Interviewer: The target is bacterial 3-methyl-2-oxobutanoate hydroxymethyltransferase: MQRVTTTQLLKKKARAEKIVMIAAYDYPTAVLADEAGVDSVLVGDSLGMVVLGYETTLPVTLDDMIHHTRAVVRGAQRALVAVDLPFLTYQTGTADAVRNAGRLLQEGASAVKLEGGVDICPQVRALVSAGIPVIGHLGLTPQSIHVFGGYKLQGRDEEAAQRILSDAQALEHSGAFSIVLECIPEDLAARITASLSIPTIGIGAGVHCDGQVLVLHDLLGIAGKVKPRFVKQYARLGNVIREAMEQYAREVREGKFPGPEHSFTSEEPVTPSLTSAKKP

The starting design is a 70-residue minibinder: MEKQFHLKLRFQIKGGKWRKALEMYFLADSDEEAEEAVRRIVKQAEDQHKPKVKDFKVKAELEEVELEEQ

Here is the predicted structure of the unmutated complex.
Amino acid sequence: MQRVTTTQLLKKKARAEKIVMIAAYDYPTAVLADEAGVDSVLVGDSLGMVVLGYETTLPVTLDDMIHHTRAVVRGAQRALVAVDLPFLTYQTGTADAVRNAGRLLQEGASAVKLEGGVDICPQVRALVSAGIPVIGHLGLTPQSIHVFGGYKLQGRDEEAAQRILSDAQALEHSGAFSIVLECIPEDLAARITASLSIPTIGIGAGVHCDGQVLVLHDLLGIAGKVKPRFVKQYARLGNVIREAMEQYAREVREGKFPGPEHSFTSEEPVTPSLTSAKKP
Amino acid sequence: MEKQFHLKLRFQIKGGKWRKALEMYFLADSDEEAEEAVRRIVKQAEDQHKPKVKDFKVKAELEEVELEEQ
């Protein structure tokens, strides 16, 4: 079995084939993402919010990322596994960036992602020189970039647009093999994508990127509270999960579960095959 | 009535220059709710990183911004 490579992602851009990335954080969902045929699974620091219940990603540690990377790598046998370097693991210098990324690759990750533009290019160059593939990440927080007026931002948007475009080109020059573009105008994402040889992966950046990424909990409808405009929910899994747990709780309280088919008595011989669940 | 806020969070290590940690927009029902949310966010970051990173400091700039209508 051959894992998706960075070279294959570059070829997808050259062939105008879209790249599919999903951020996922555990073994069973990594297995399902792989079976669904995604190109890449990202172990994103967004697990801070959707798994760990933090209000931001800032408390996420390298140990958190290692823990989840191990699980995802076991589950995703084909997809390229990329992993976020969390806050304070690369801003502290190039030596830290390389050491911390190396620990993630030792767990089976194929690439790391970090956020920043020109200011983080020394880290990108150091990582690439160490043989560690790098995904850049540019854009704004997941608030609406255009607050309904649109036109008011044209002059200021062009200055910000030029900085983002310049940052993207600097990241490519420094050796990044891909860049995530988050919450930027669709036309800016198209300009950036056209100016680069490396693929862009959009989230809230429109259809013109070379690929897309969504957080699994968002696309499944688990996250619950606030749905960003750029998220399409492909399922309402939060409702399904809650309703299943409610039925279970109701049946326990009413004495309906367990029934005889889920129970053993001292008077029955062992009739069903007991499978290999034995532990030492 | 909900208000919108713009949070800029910056960090410093070893007395160096202040760098971006987080920038976000969020809704709260009052100035007091927004300030409490910022205190929680700062505390979570400090609790996690202060024991491990020498002279780690965080500062927040919070500004109410207008909600725009379509």

Where does it sit?

Designer: Mostly on target loops, around Gly53 to Val60, Phe87 to Thr92, and Thr141 to Tyr151. The binder meets them with its strands and first helix. All structures and outcomes here are predicted, and none is measured.

Interviewer: Each variant is compared with the incumbent, the best design so far. What does Glu68→Asp do?

Designer: It is level by the score, so the starting design stays. In a binder loop, Glu68 only grazes the target's Lys152, and the shorter aspartate holds no lasting contact.

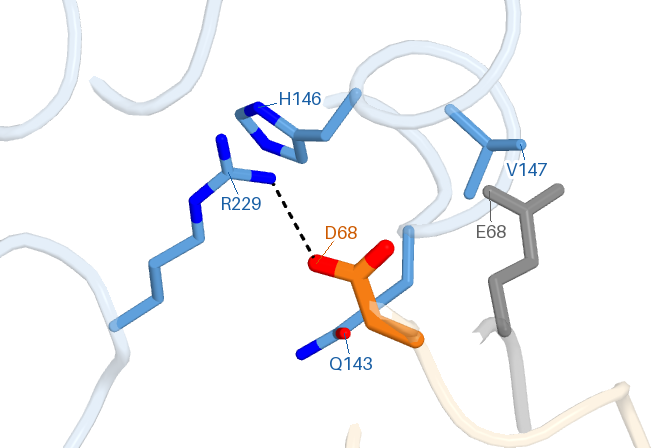
Glu68→Asp near target Gln143, His146, Val147 and Arg229, with the old side chain gray (overlaid on the new pose), the new one orange and target residues blue. These views use one predicted model apiece and draw its polar contacts as dashes; the text follows the consensus of the predictions, so the two can differ.

Interviewer: And Gln44→Glu, in the helix?

Designer: No predicted change, and it is not kept. Glutamine brushes the target's Tyr54, Glu55 and Pro59, while the similarly shaped glutamate rests against Pro59.

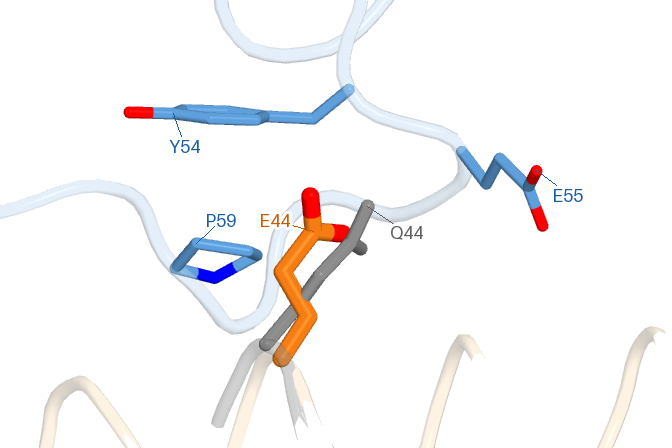
Gln44→Glu with target Tyr54, Glu55 and Pro59.

Interviewer: What about Arg19→His + Phe26→Leu + Val53→Thr?

Designer: The variant ties with the incumbent, which stays. On the second strand, His19 lacks arginine's hydrogen bond to the backbone of target Gln91, while Leu26 newly meets target Phe148. In a loop, Thr53 sits more firmly against target Leu88, and the binder's Gln48 gains a hydrogen bond to target Tyr54. These changes may cancel out.

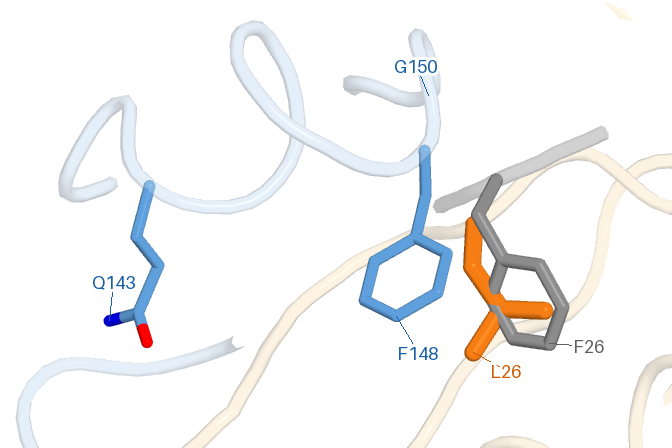
Phe26→Leu with target Gln143, Phe148 and Gly150.

Interviewer: How does Phe11→Tyr + Tyr25→Lys + Gln48→Leu fare?

Designer: It is inferior by the score and is dropped. Tyr11, on the first strand, still meets the target's Phe87, Leu88 and Gln91, and Lys25, on the second, reaches target Gln143. In the helix, Leu48 cannot make glutamine's hydrogen bond to the backbone of target Pro59. The binder also moves, its Arg19 leaving Gln91. No single replacement can be blamed.

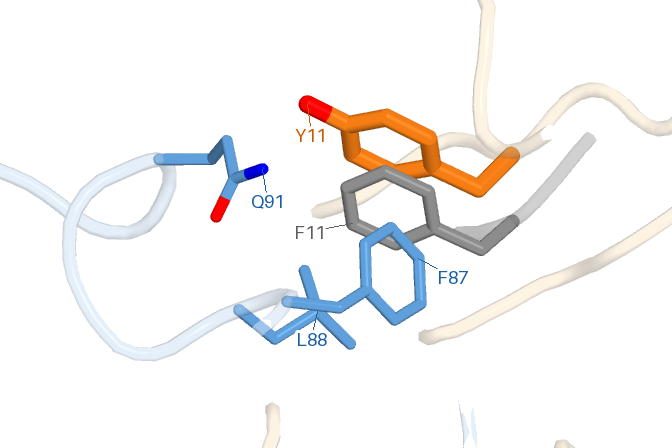
Phe11→Tyr with target Phe87, Leu88 and Gln91.

Interviewer: And Gln48→Ala alone?

Designer: A predicted gain, making it the incumbent. Alanine gives up that hydrogen bond and the contact with target Thr61, but still touches Pro59. The binder's Gln44 now also lies against Pro59, and its Lys52 forms a salt bridge with target Asp63. A smaller side chain may let the helix settle better.

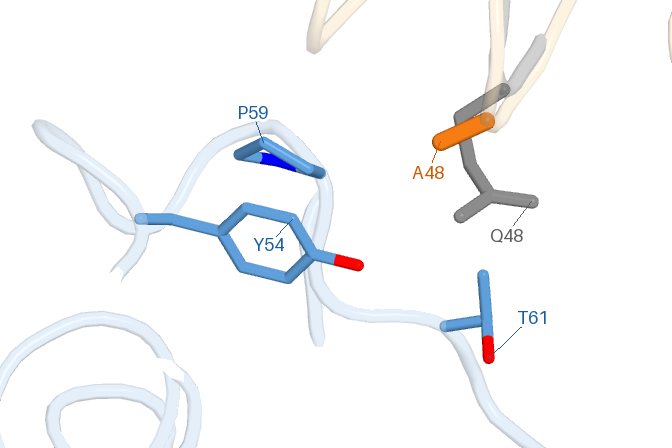
Gln48→Ala with target Tyr54, Pro59 and Thr61.

Interviewer: What comes of Ala37→Arg, in the same helix?

Designer: It is superior by the score and is carried forward. Alanine hardly reaches the target's Glu55, whereas the long, positive arginine forms a salt bridge with it. That pairing plausibly explains the result, though the binder also repositions and its Tyr25 leaves target Lys152.

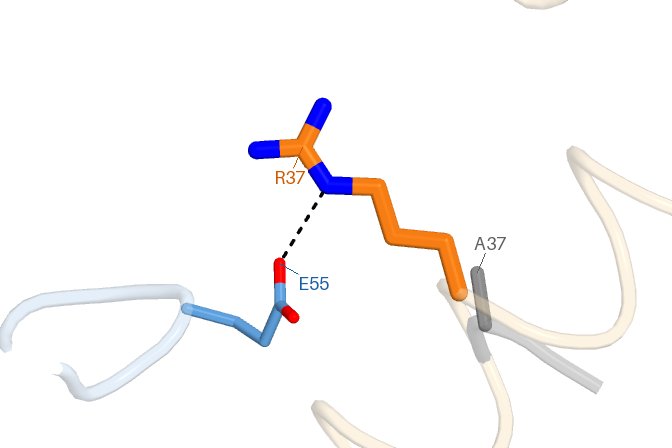
Ala37→Arg with target Glu55.

Interviewer: Next is Leu67→Met.

Designer: The score is about even, so the incumbent holds. Neither side chain at this loop position engages the target. The binder moves, restoring the Tyr25 contact with target Lys152 and pairing its Glu68 with target Arg156, without evident benefit.

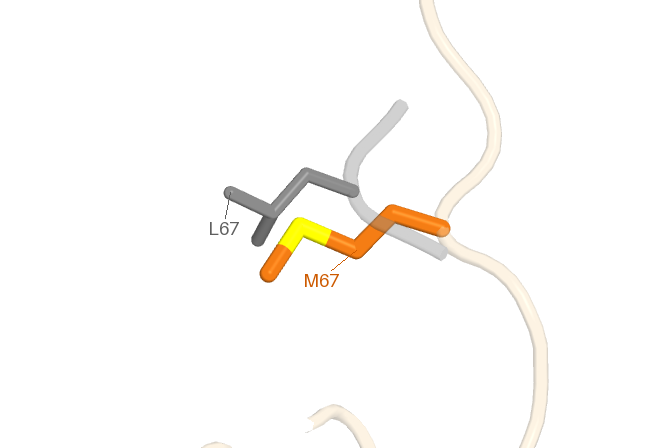
Leu67→Met, with no target residue close enough to draw.

Interviewer: What does Gln44→Glu do in this incumbent?

Designer: It makes no predicted difference and is set aside. Both side chains lie against the target's Tyr54 and Pro59 and hydrogen-bond to its Glu55 backbone. Glutamate adds only some packing with Glu55.

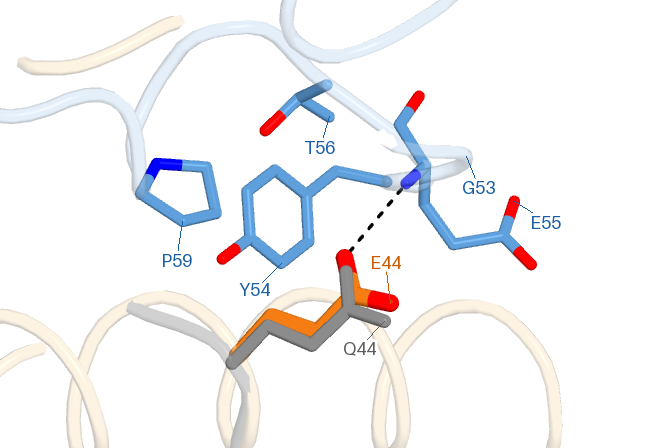
Gln44→Glu with target Gly53, Tyr54, Glu55, Thr56 and Pro59.

Interviewer: And Gln4→Leu + Phe11→Tyr + Ala45→Val?

Designer: This variant is a predicted gain and becomes the incumbent. On the first strand, Leu4 meets target Phe148, where glutamine had no regular partner. Tyr11 keeps target Phe87 and Leu88 but loses Gln91. In the helix, Val45 presses against target Leu58, which alanine only skimmed. Better hydrophobic packing is a likely reason, but the credit cannot be divided.

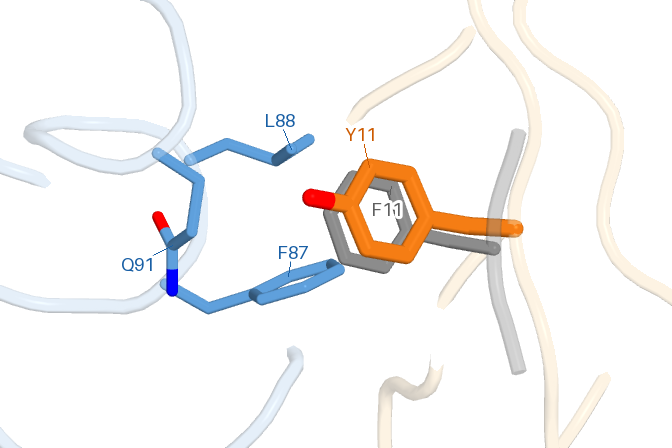
Phe11→Tyr with target Phe87, Leu88 and Gln91.

Interviewer: What about Ala21→Asp + Lys52→Asp + Glu69→Gln?

Designer: A predicted loss, so it is discarded. Asp21, on the second strand, puts a charge against the target's hydrophobic Phe87. Asp52 loses the helix's salt bridge to target Asp63, and Gln69, in a loop, loses a faint touch on target Tyr151. Either aspartate could be costly.

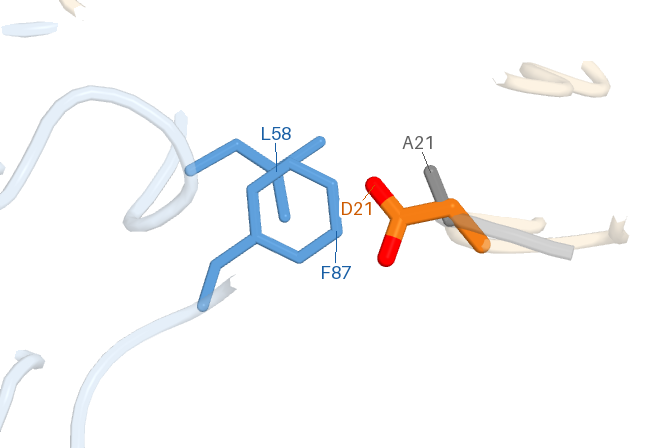
Ala21→Asp with target Leu58 and Phe87.

Interviewer: And Glu69→Val by itself?

Designer: It draws level and is not adopted. Valine also lets go of target Tyr151, which suggests that faint contact matters little.

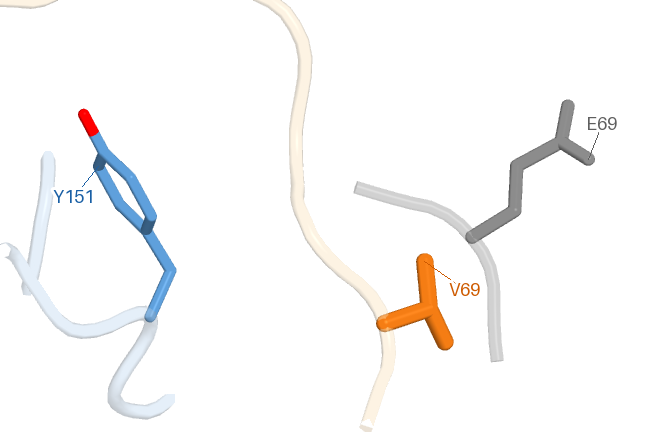
Glu69→Val with target Tyr151.

Interviewer: How about Ala21→Glu + Leu27→Glu + Arg40→Ala?

Designer: It is far inferior by the score, and the incumbent remains. Glu21 pushes a charge against the target's Leu58 and Phe87. Along the same strand, Glu27 loses a marginal contact with target Val147, and Arg19 loses its hydrogen bond to target Gln91. In the helix, Ala40 gives up a salt bridge to target Glu55. Burying an acid at 21 is a suspect, though it is not isolated.

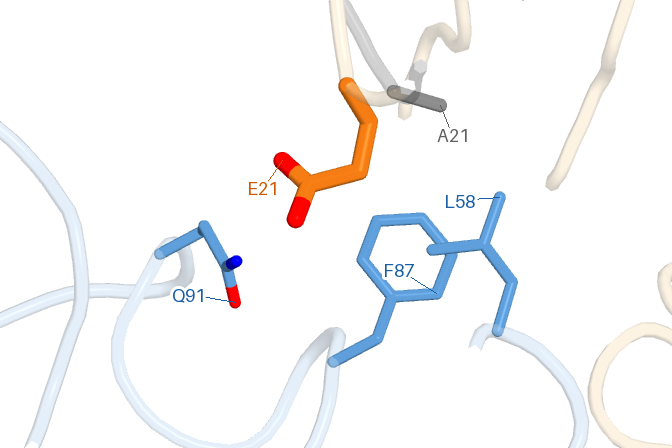
Ala21→Glu with target Leu58, Phe87 and Gln91.

Interviewer: What does Gln44→Glu give now?

Designer: Another tie, leaving glutamine in place. Both side chains make the same contacts with the target's Tyr54, Glu55 and Pro59, so shape seems to count for more here than charge.

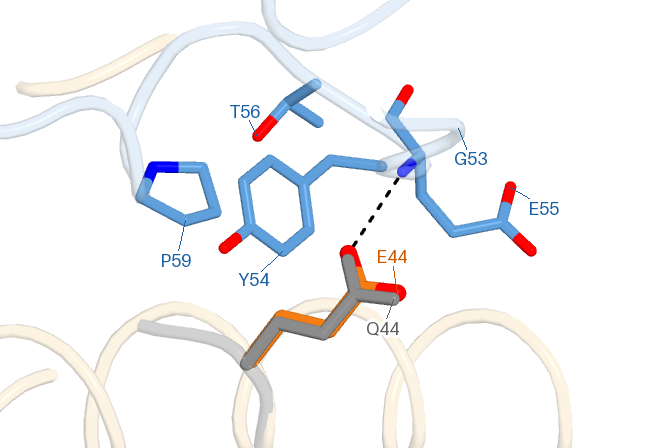
Gln44→Glu with target Gly53, Tyr54, Glu55, Thr56 and Pro59.

Interviewer: And Arg40→Met?

Designer: No predicted change, so arginine stays. Methionine loses the salt bridge and scarcely reaches target Glu55, while the binder's Tyr25 and Val65 pick up target Ile145 and Tyr151, respectively. The bridge appears dispensable, perhaps because the binder's Arg37 also pairs with Glu55.

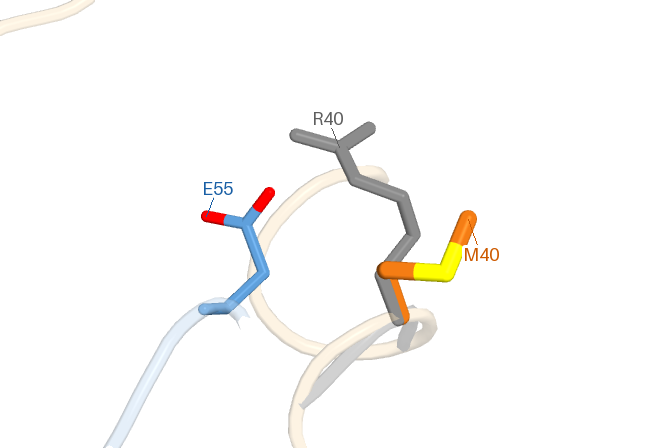
Arg40→Met with target Glu55.

Interviewer: Which design comes out best overall?

Designer: The one carrying Gln4→Leu + Phe11→Tyr + Ala37→Arg + Ala45→Val + Gln48→Ala. It is far superior to the start by the score, with a confidently predicted interface.

Its sequence is: MEKLFHLKLRYQIKGGKWRKALEMYFLADSDEEAEERVRRIVKQVEDAHKPKVKDFKVKAELEEVELEEQ

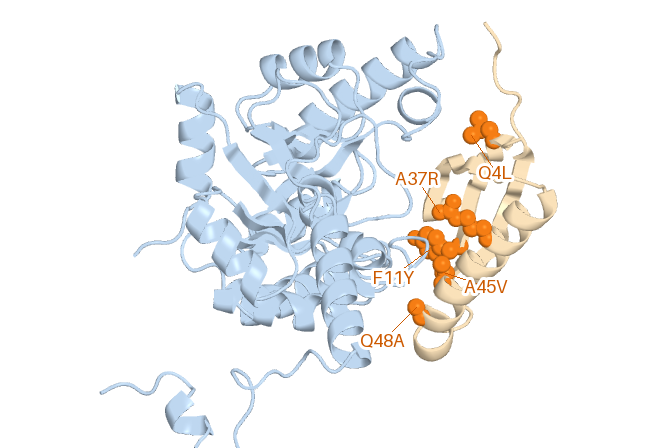
The final complex, with the target pale blue, the binder pale orange and side chains that differ from the start as orange spheres.

Interviewer: What does this target want from a binder?

Designer: The predictions favor covering its hydrophobic patches. The binder's Tyr11, His49 and Phe56 put rings against target Phe87 and Leu88, with a small Ala21 beside Phe87. Binder Leu22 and Val45 meet target Leu58, and Leu4 meets target Phe148. Around these, binder Arg19 and His49 hydrogen-bond to the target's backbone.

The clearest single-replacement preferences are in the binder's helix: alanine at 48, beside target Pro59, and arginine at 37, facing target Glu55. Lysine at 52 suits target Asp63. Position 44 takes glutamine or glutamate, 40 tolerates methionine, and single replacements at 67 to 69 change little.

The predictions argue against acids at binder positions 21 and 52, though that evidence comes only from combined replacements.